The target was a lipocalin-like domain-containing protein from Bacteroidota: MKKSFFSLPLLLAALSFTACKKDPTFEERIVGEWRSVNVKLNDNDVTSYFSLDLELQSDKDFKATLNTVNLVTGKSETTNPRGEWEADNASQEFDLTYSDTGETETYEVLEFTGEEMIVETLQGNDIIEITFERVDE

The starting binder was an antibody Fv, numbered sequentially along each chain: VH: EVQLVQSGAEVKKPGESLKISCKGSGYISDYVIMGWVRQMPGKGLEWMGFIKMRSLRTNYAPSFQGQVTISADKSISTAYLQWSSLKASDTAMYYCARKERGKPGDEFESWGQGTLVTVSS VL: DIQMTQSPSSLSASVGDRVTITCRASQSVSNKLAWYQQKPGKAPKLLIYAASSLQSGVPSRFSGSGSGTDFTLTISSLQPEDFATYYCQQSYEAPLTFGQGTKVEIK

Folding the sequences together gives this model.
């Protein structure tokens, strides 16, 4: 049993009442594991060529699994990028900064239901839209 | 160092349309946010909303949603504030402000000189 | 919406005085709190960002402190050019909100 949560029944009950009033921030809401279920490049469905599993951790680390298919060679590739993430609650955006390159990608959250998150990022003149679903345990 | 230059003062009648501008002199990166602030005569500062220069999507404070339109033209580093039908209560000073997302100075550090809008019959 | 409440609404102080202005947020804004100075007829000027960081070009007599809900702007030795209205503003989440302002008069 976790001592901080279950050491005294009356104390735990009081803490439960106190803790349930606040709405979570955007940053708090996006923490978790996310799996791409749709990927669009300039409004074209390219889900068969790209999938992304993204874990946004509460300590501001991220881990991802990116599967891609090269359209010219037909070769598929899996990579596991990682790094740190930051969120801006006011603009509802988050940044992924990759540990290996130091490069940063910015994602704008277009829609968020708690279980589904639709994001957009720009790559040069290309618009990439990803629909994520939250991964349950 | 970014300078923001706003369009000049306006004297209008109720019901007229108006579009005022805010032009920046610096780089427009994907991380720039341009905001608009109203100051009614003798009153404090009020956020109206902002536009994200990356996506051109807007966020409005609730009391301004549907009352004004915020837009931008990235090619000329310019943000706009626009009314389709002015009211006398729109008489105020309007400021634009610019921030760039980043750890230090992630606040609106550059401000335009203001545009005085007077709406009277 | 996060409401920002400044205290006092106005004050009068002499040159050389230590001046303290407080700002309370209705919920935590972490350190996403800025202080602005506005002189009559001029645009606001950023003084302090991230609750306690001094903006470039701002005199060192200005300082900010606090985190979460309670914040303070301090002028360690008031100068004649510090006559102005001061605003706190949170940028933690939209809509962005200002405090109502504190007018500082030098007498």
């Amino acid at each position: 049993m976790k001592k901080s949560f279950f050491s005294l029944p009356l104390l735990l009950a009081a803490l439960s009442f106190t803790a349930c009033k606040k709405d979570p921030t955007f940053e708090e809401r996006i923490v978790g594991e996310w799996r791409s279920v749709n990927v669009k490049l300039n409004d074209n469905d390219v889900t068969s060529y790209f999938s992304l599993d993204l874990e946004l951790q509460s300590d501001k680390d991220f881990k991802a699994t990116l599967n891609t298919v090269n359209l010219v060679t037909g070769k598929s590739e899996t990579t596991n990028p990682r790094g740190e993430w930051e969120a801006d609650n006011a603009s509802q955006e988050f940044d992924l900064t990759y540990s290996d390159t130091g490069e940063t990608e910015t994602y704008e959250v277009l829609e968020f239901t708690g279980e589904e998150m639709i994001v957009e990022t720009l790559q040069g003149n290309d618009i990439i839209e990803i629909t994520f679903e939250r991964v349950d345990e | 160092e970014v300078q923001l230059v706003q369009s000049g003062a306006e004297v209008k009648k109720p019901g007229e349309s108006l579009k005022i501008s805010c032009k920046g002199s610096g780089y427009i990166s994907d991380y720039v946010i341009m905001g608009w602030v109203r100051q009614m005569p003798g009153k404090g500062l009020e956020w109206m909303g902002f536009i994200k220069m990356r996506s051109l999507r807007t966020n409005y404070a609730p009391s301004f949603q549907g009352q004004v339109t915020i837009s931008a033209d990235k090619s000329i580093s310019t943000a706009y504030l626009q009314w389709s039908s002015l009211k006398a209560s729109d008489t105020a000073m309007y400021y634009c402000a610019r921030k760039e997302r980043g750890k230090p100075g992630d606040e609106f550090e550059s401000w335009g000189q203001g545009t005085l809008v007077t709406v009277s019959s | 919406d996060i409401q920002m409440t400044q205290s006092p609404s106005s004050l009068s102080a002499s040159v050389g005085d230590r001046v303290t202005i407080t700002c309370r947020a209705s919920q935590s804004v972490s350190n996403k709190l800025a202080w602005y100075q506005q002189k009559p007829g001029k645009a606001p000027k950023l003084l302090i960002y991230a609750a306690s960081s001094l903006q470039s070009g701002v005199p060192s007599r200005f300082s900010g402190s606090g985190s979460g809900t309670d914040f303070t702007l301090t002028i360690s030795s008031l100068q004649p050019e510090d006559f102005a209205t001061y605003y706190c503003q949170q940028s933690y989440e939209a809509p962005l909100t200002f405090g109502q302002g504190t007018k500082v008069e030098i007498k």

The site lay mainly on the target's strands, where acidic Asp88, Glu93, Asp95, Glu108 and Glu120 sat alongside Thr106 and nonpolar Leu110, Leu122 and Ile127. Loops contributed Lys22, Thr25, Asn89, Ala90 and Ser91. All structures and binding outcomes here were computed by a prediction model, not measured. Each step was compared with the baseline, the best design up to that point.

## Step 1: Heavy-chain Arg57Ile

Arg57, in CDR-H2, formed salt bridges with target Glu108 and Glu120 and rested against Leu110. Isoleucine rendered the binder stickier in the prediction and entered the baseline. It kept the Leu110 contact, while heavy-chain Arg54 took over Glu120. A branched hydrocarbon probably suited the leucine better, with a neighbor available to supply the charge.

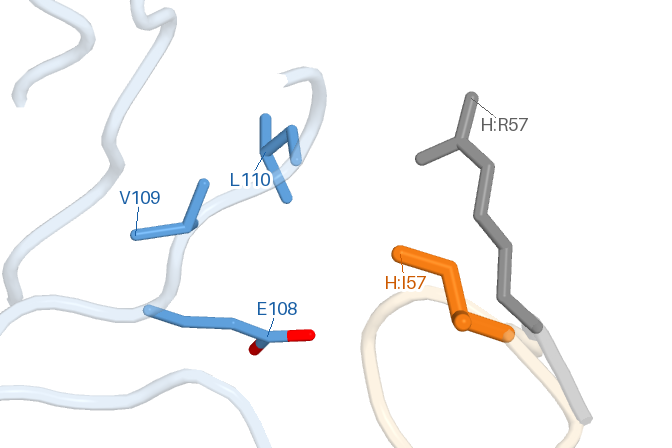
Heavy-chain Arg57Ile near target Glu108 and Leu110, with the old binder laid onto the new pose, the old side chain gray, the new orange and target residues blue. Each close-up shows one of several predicted models, with close polar atoms joined by dashes; a bond that most other predictions lack is treated as absent in the text.

## Step 2: Light-chain Gln27Glu

Gln27, in CDR-L1, lay against target Lys22. The computed call for glutamate was flat, so glutamine stayed. A salt bridge to Lys22 formed, but such peripheral pairs may barely repay the cost of shedding water.

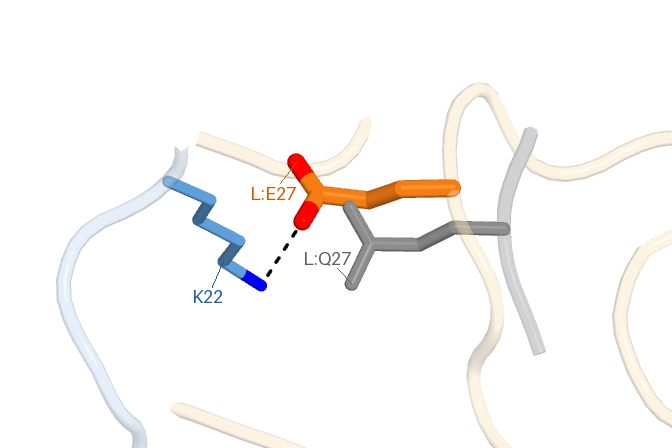
Light-chain Gln27Glu beside target Lys22.

## Step 3: Heavy-chain Asp30Pro/Ser55Ile/Pro104Lys

Asp30, in CDR-H1, grazed target Leu122, Ser55 hydrogen-bonded to Glu108, and Pro104, in CDR-H3, had no stable partner. Against the baseline, predicted binding was far stronger, and all three mutations were carried forward.

Pro30 settled onto Leu122 and Ile55 onto Glu108 and Leu110, while Lys104 found no lasting contact. Heavy-chain Lys52 and Arg54 gained salt bridges to Glu93 and Glu108, respectively. Better coverage of the leucines was a plausible reason, though this step alone could not apportion credit.

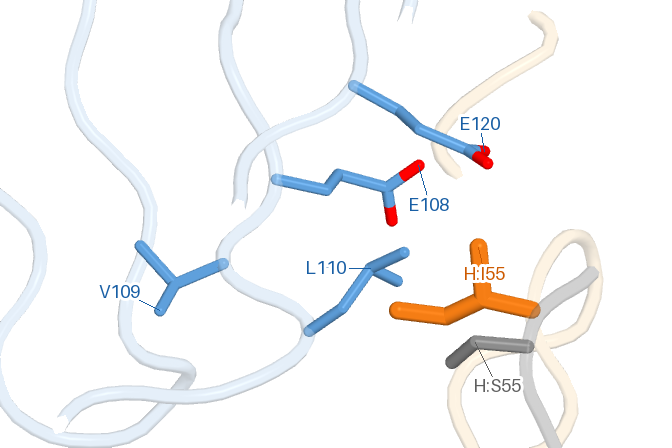
Heavy-chain Ser55Ile among target Glu108, Leu110 and Glu120.

## Step 4: Heavy-chain Arg101Lys/Lys104Gly

Arg101, in CDR-H3, paired with target Asp88, Glu93 and Asp95, whereas Lys104 had no consistent contact. The mutations made the modelled binder stickier, and both were kept. Lys101 held Glu93 and Asp95, gave up Asp88 and leaned on Thr106; Gly104 remained unengaged. Either a better fit for lysine or a more flexible loop could have helped.

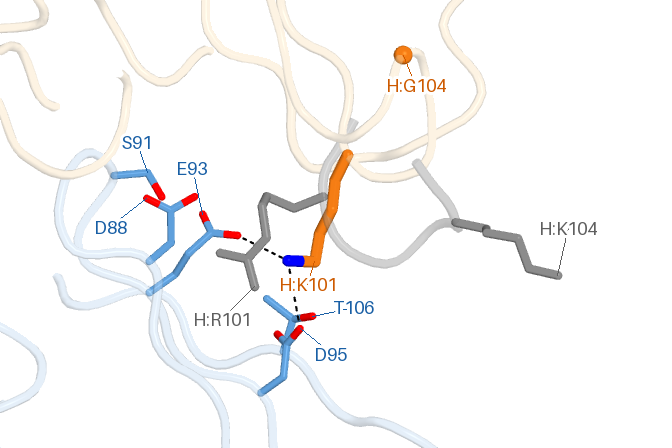
Heavy-chain Arg101Lys/Lys104Gly with target Asp88, Glu93, Asp95 and Thr106.

## Step 5: Heavy-chain Ile55Lys/Lys101Asn

Ile55 covered target Glu108 and Leu110, and Lys101 bridged Glu93 and Asp95. The predicted call was sharply down, and the baseline stood. Lys55 still touched Leu110 and paired with Glu120, but heavy-chain Ile57 lost Leu110. Asn101 offered hydrogen bonds to Ser91 and Glu93 in place of salt bridges. Both the disturbed packing and the lost charge at 101 may have mattered.

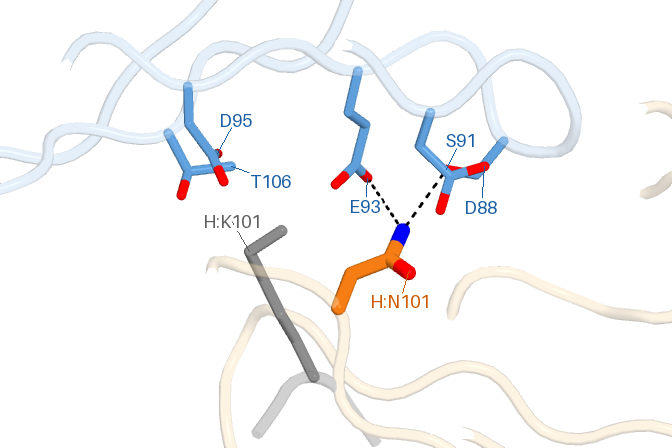
Heavy-chain Lys101Asn near target Ser91, Glu93 and Asp95.

## Step 6: Heavy-chain Ile55Ser

This reversion removed only the isoleucine lying on target Glu108 and Leu110. Relative to the baseline it was computed to be weaker, so Ile55 remained. Serine regained its hydrogen bond to Glu108 but left Leu110, while heavy-chain Tyr31 lost Glu108 and Lys101 lost its bridge to Glu93. Nonpolar packing here appeared to be worth more than the hydrogen bond.

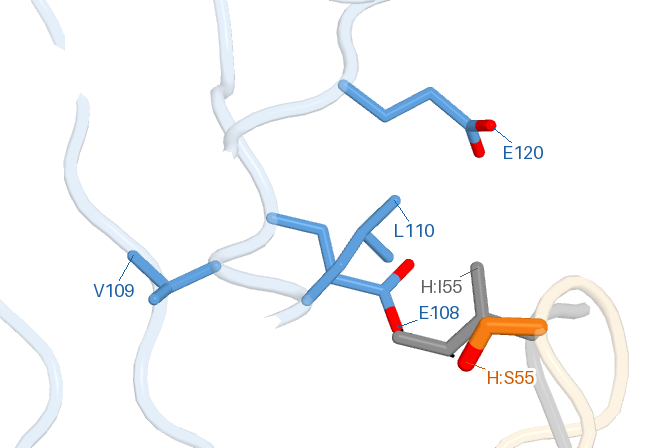
Heavy-chain Ile55Ser beside target Glu108 and Leu110.

## Step 7: Heavy-chain Arg54His and light-chain Gln27Asp

Arg54, in CDR-H2, bridged target Glu108 and Glu120 and touched Leu122; Gln27 met Lys22. The pair left the binder much less sticky in the model and was dropped. His54 kept Leu122 and hydrogen-bonded to Glu108, but made neither salt bridge. Asp27 paired with Lys22. Since glutamate at 27 had been neutral, the shorter, largely uncharged histidine was the likelier cause.

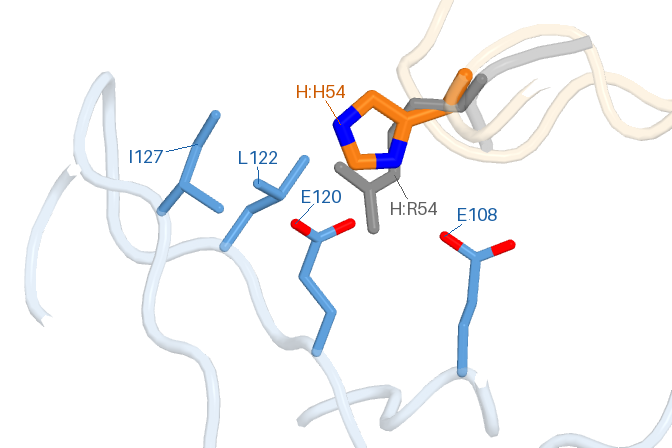
Heavy-chain Arg54His with target Glu108, Glu120 and Leu122.

## Step 8: Heavy-chain Tyr31Trp/Ile55Asn

Tyr31, in CDR-H1, lay across target Thr106, Glu108 and Leu122, and Ile55 across Glu108 and Leu110. The call on predicted binding was steeply down, and neither mutation was kept. Trp31 spread to Glu93 and Thr121 as well, but Asn55 only hydrogen-bonded to Glu108, and heavy-chain Ile57 came off Leu110. Uncovering that leucine probably hurt, while tryptophan's own effect remained unresolved.

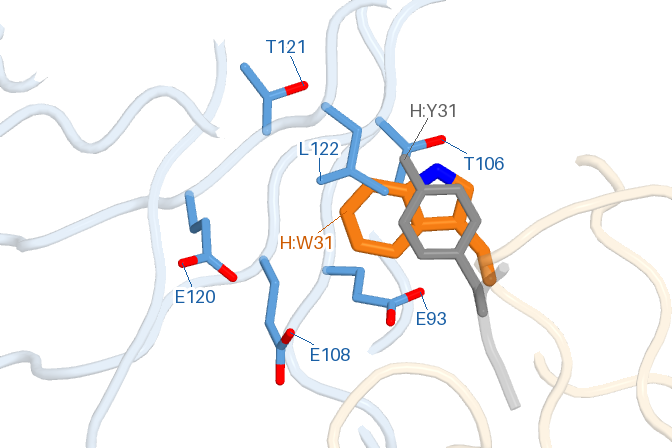
Heavy-chain Tyr31Trp near target Glu93, Thr106, Glu108 and Leu122.

## Step 9: Heavy-chain Pro30Asp

Pro30 rested on target Leu122. Compared with the baseline, the reversion was predicted to bind more weakly, and proline stayed. Asp30 also reached Leu122, but neighboring Tyr31 no longer did. Proline may have held the loop in shape, and a carboxylate was presumably a poor partner for a leucine on an acidic surface.

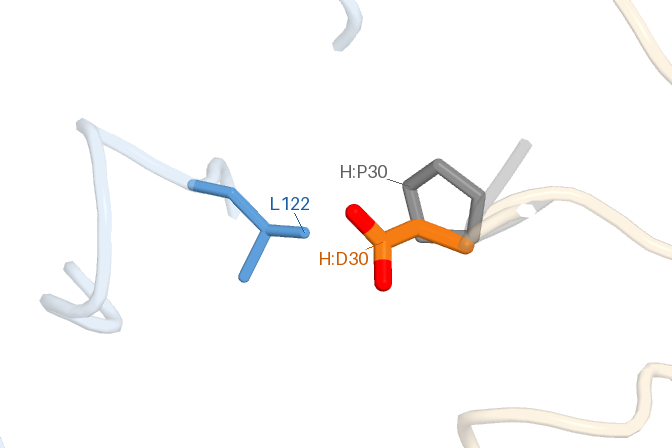
Heavy-chain Pro30Asp against target Leu122.

## Step 10: Heavy-chain Lys52Leu and light-chain Glu93Gly/Ala94Gly

Lys52, in CDR-H2, hydrogen-bonded to the backbone of target Ser91 and bridged target Glu93 and Glu108. Light-chain Glu93 and Ala94, in CDR-L3, only brushed the target around Ala90. The mutations rendered the binder far less sticky by prediction and were discarded. The model could not place this variant reliably, so its contacts were unknown. Losing the lysine's polar network was a reasonable suspect, though two glycines might also have loosened CDR-L3.

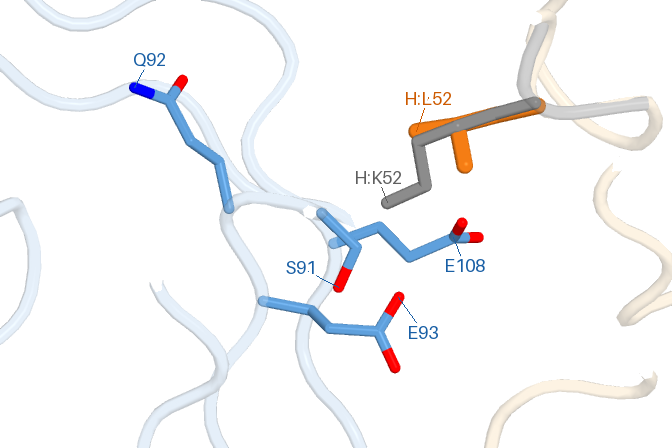
Heavy-chain Lys52Leu, with the variant laid onto the earlier design's pose, near target Ser91, Glu93 and Glu108.

## Step 11: Light-chain Tyr92Phe

Tyr92, in CDR-L3, lay on target Thr25 and hydrogen-bonded through its backbone to Asn89. Here the computed call was essentially unchanged, and tyrosine was retained. Phenylalanine preserved both contacts, suggesting that the hydroxyl contributed little.

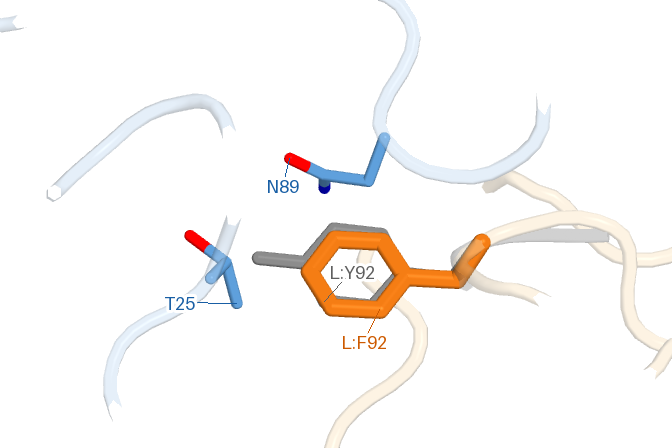
Light-chain Tyr92Phe with target Thr25 and Asn89.

## Step 12: Heavy-chain Lys52Leu/Lys101Arg and light-chain Glu93Gly

Lys52 linked target Ser91, Glu93 and Glu108; Lys101 engaged target Glu93, Asp95 and Thr106; light-chain Glu93 skimmed the target's loops. Against the baseline, modelled binding was far weaker, and nothing was carried forward. Arg101 kept both salt bridges and Gly93 remained marginal, but Leu52 merely lay against target Glu93. The missing amine at 52 seemed the main liability, although it was not tested alone.

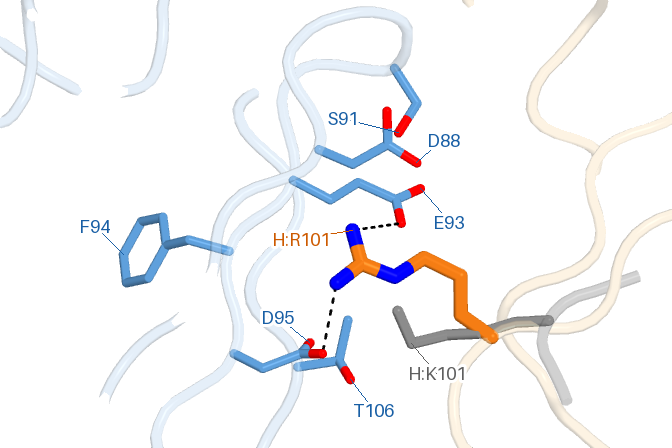
Heavy-chain Lys101Arg near target Glu93, Asp95 and Thr106.

## Step 13: Heavy-chain Ile33Gln/Ile55Val

Ile33, in CDR-H1, sat against target Ser91, and Ile55 against Glu108 and Leu110. The mutations made the binder less sticky in the calculation and were set aside. Gln33 hydrogen-bonded to Ser91, and Val55 kept both of isoleucine's partners. The contacts offered no clear explanation, though each mutation reduced nonpolar bulk.

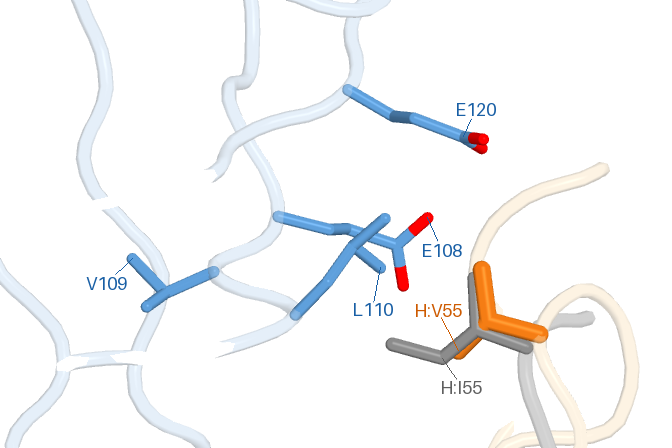
Heavy-chain Ile55Val beside target Glu108 and Leu110.

## Step 14: Heavy-chain Tyr31Glu/Arg54Gln/Ile57Thr

Tyr31 covered target Thr106, Glu108 and Leu122, Arg54 bridged Glu108 and Glu120, and Ile57 touched Leu110. The predicted call was far down, leaving the baseline in place. The binder shifted on the target: Glu31 sat near like-charged Glu93, Gln54 scarcely reached the glutamates, and Thr57 made no stable contact. Repulsion, lost salt bridges and lost packing could all have contributed.

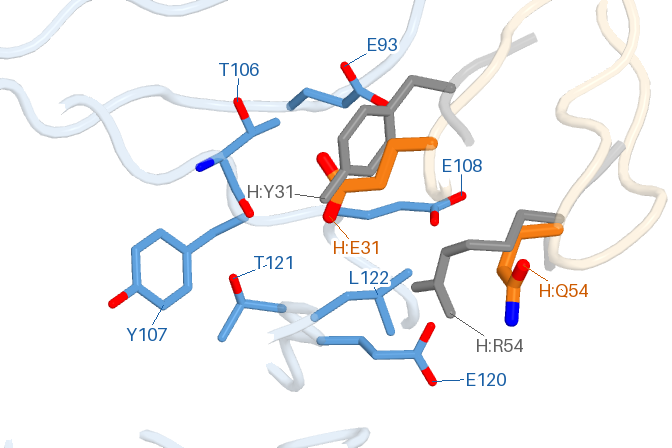
Heavy-chain Tyr31Glu/Arg54Gln among target Glu93, Thr106, Glu108, Glu120 and Leu122.

## Step 15: Heavy-chain Ile55Phe and light-chain Tyr92Phe

Ile55 lay on target Glu108 and Leu110, while Tyr92 met Thr25 and Asn89. Versus the baseline, computed binding was much weaker, and the pair was rejected. Phe55 left Leu110 for Glu120, Leu122 and Ile127, and heavy-chain Pro30 and Tyr31 both lost Leu122. Phe92 kept Thr25 but lost the backbone hydrogen bond. Because Tyr92Phe alone had been neutral, crowding by the ring at 55 was the probable cause.

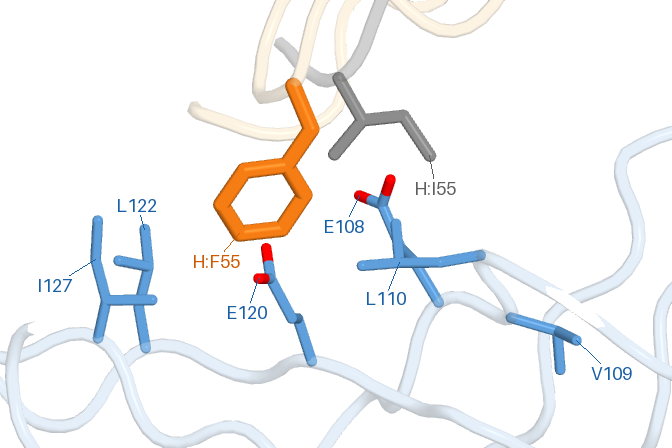
Heavy-chain Ile55Phe with target Glu108, Leu110, Glu120, Leu122 and Ile127.

## Step 16: Heavy-chain Lys52Ile/Arg54Lys

Together, Lys52 and Arg54 paired with target Glu93, Glu108 and Glu120. Changing them rendered the binder far less sticky in the prediction, so both original residues stayed. No dependable binding arrangement emerged. The result was consistent with a need for charge at 52, but could not show whether lysine would serve at 54.

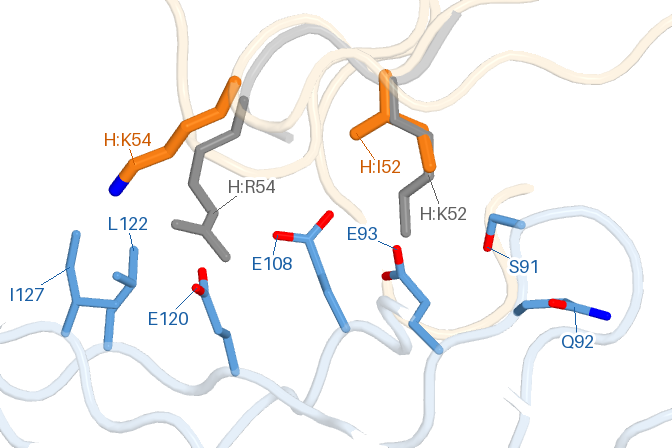
Heavy-chain Lys52Ile/Arg54Lys, with the variant laid onto the earlier design's pose, near target Ser91, Glu93, Glu108 and Glu120.

## The resulting design

The best design was the baseline from step 4, carrying heavy-chain Asp30Pro/Ser55Ile/Arg57Ile/Arg101Lys/Pro104Gly. Its interface was modelled with confidence, and it was predicted to bind far better than the starting Fv.

Its sequence was: VH: EVQLVQSGAEVKKPGESLKISCKGSGYISPYVIMGWVRQMPGKGLEWMGFIKMRILITNYAPSFQGQVTISADKSISTAYLQWSSLKASDTAMYYCARKEKGKGGDEFESWGQGTLVTVSS VL: DIQMTQSPSSLSASVGDRVTITCRASQSVSNKLAWYQQKPGKAPKLLIYAASSLQSGVPSRFSGSGSGTDFTLTISSLQPEDFATYYCQQSYEAPLTFGQGTKVEIK

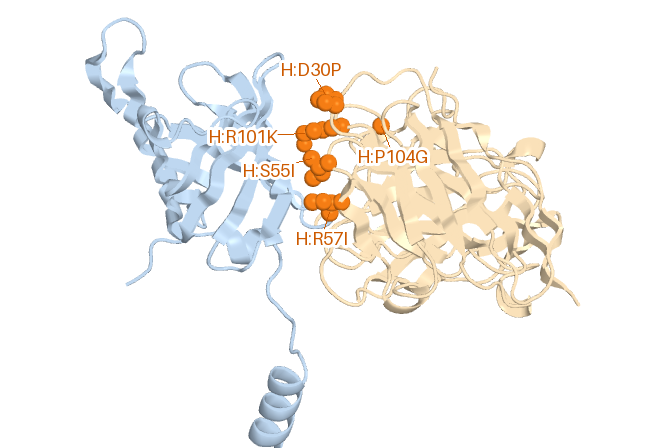
The final complex, with the target pale blue, the binder pale orange and side chains that differ from the start as orange spheres.

## What the target wanted

The predictions favored long, positive side chains facing the target's acids: heavy-chain Lys52 at Glu93 and Glu108, Arg54 at Glu108 and Glu120, and Lys101 at Glu93 and Asp95. Heavy-chain Lys99 also paired with Asp88 but was never varied. Every variant that removed the charge at 52, 54 or 101 fared far worse, though always alongside other mutations.

The target's leucines called for nonpolar partners of fitting size: heavy-chain Ile55 and Ile57 on Leu110, and Pro30 with Tyr31 on Leu122. Single mutations supported the choices at 30, 55 and 57. The predictions argued against polar or aromatic residues at 55, acids at 30 or 31, and giving up close packing for a hydrogen bond. On the light chain, an added salt bridge at 27 and removal of the hydroxyl at 92 made little predicted difference.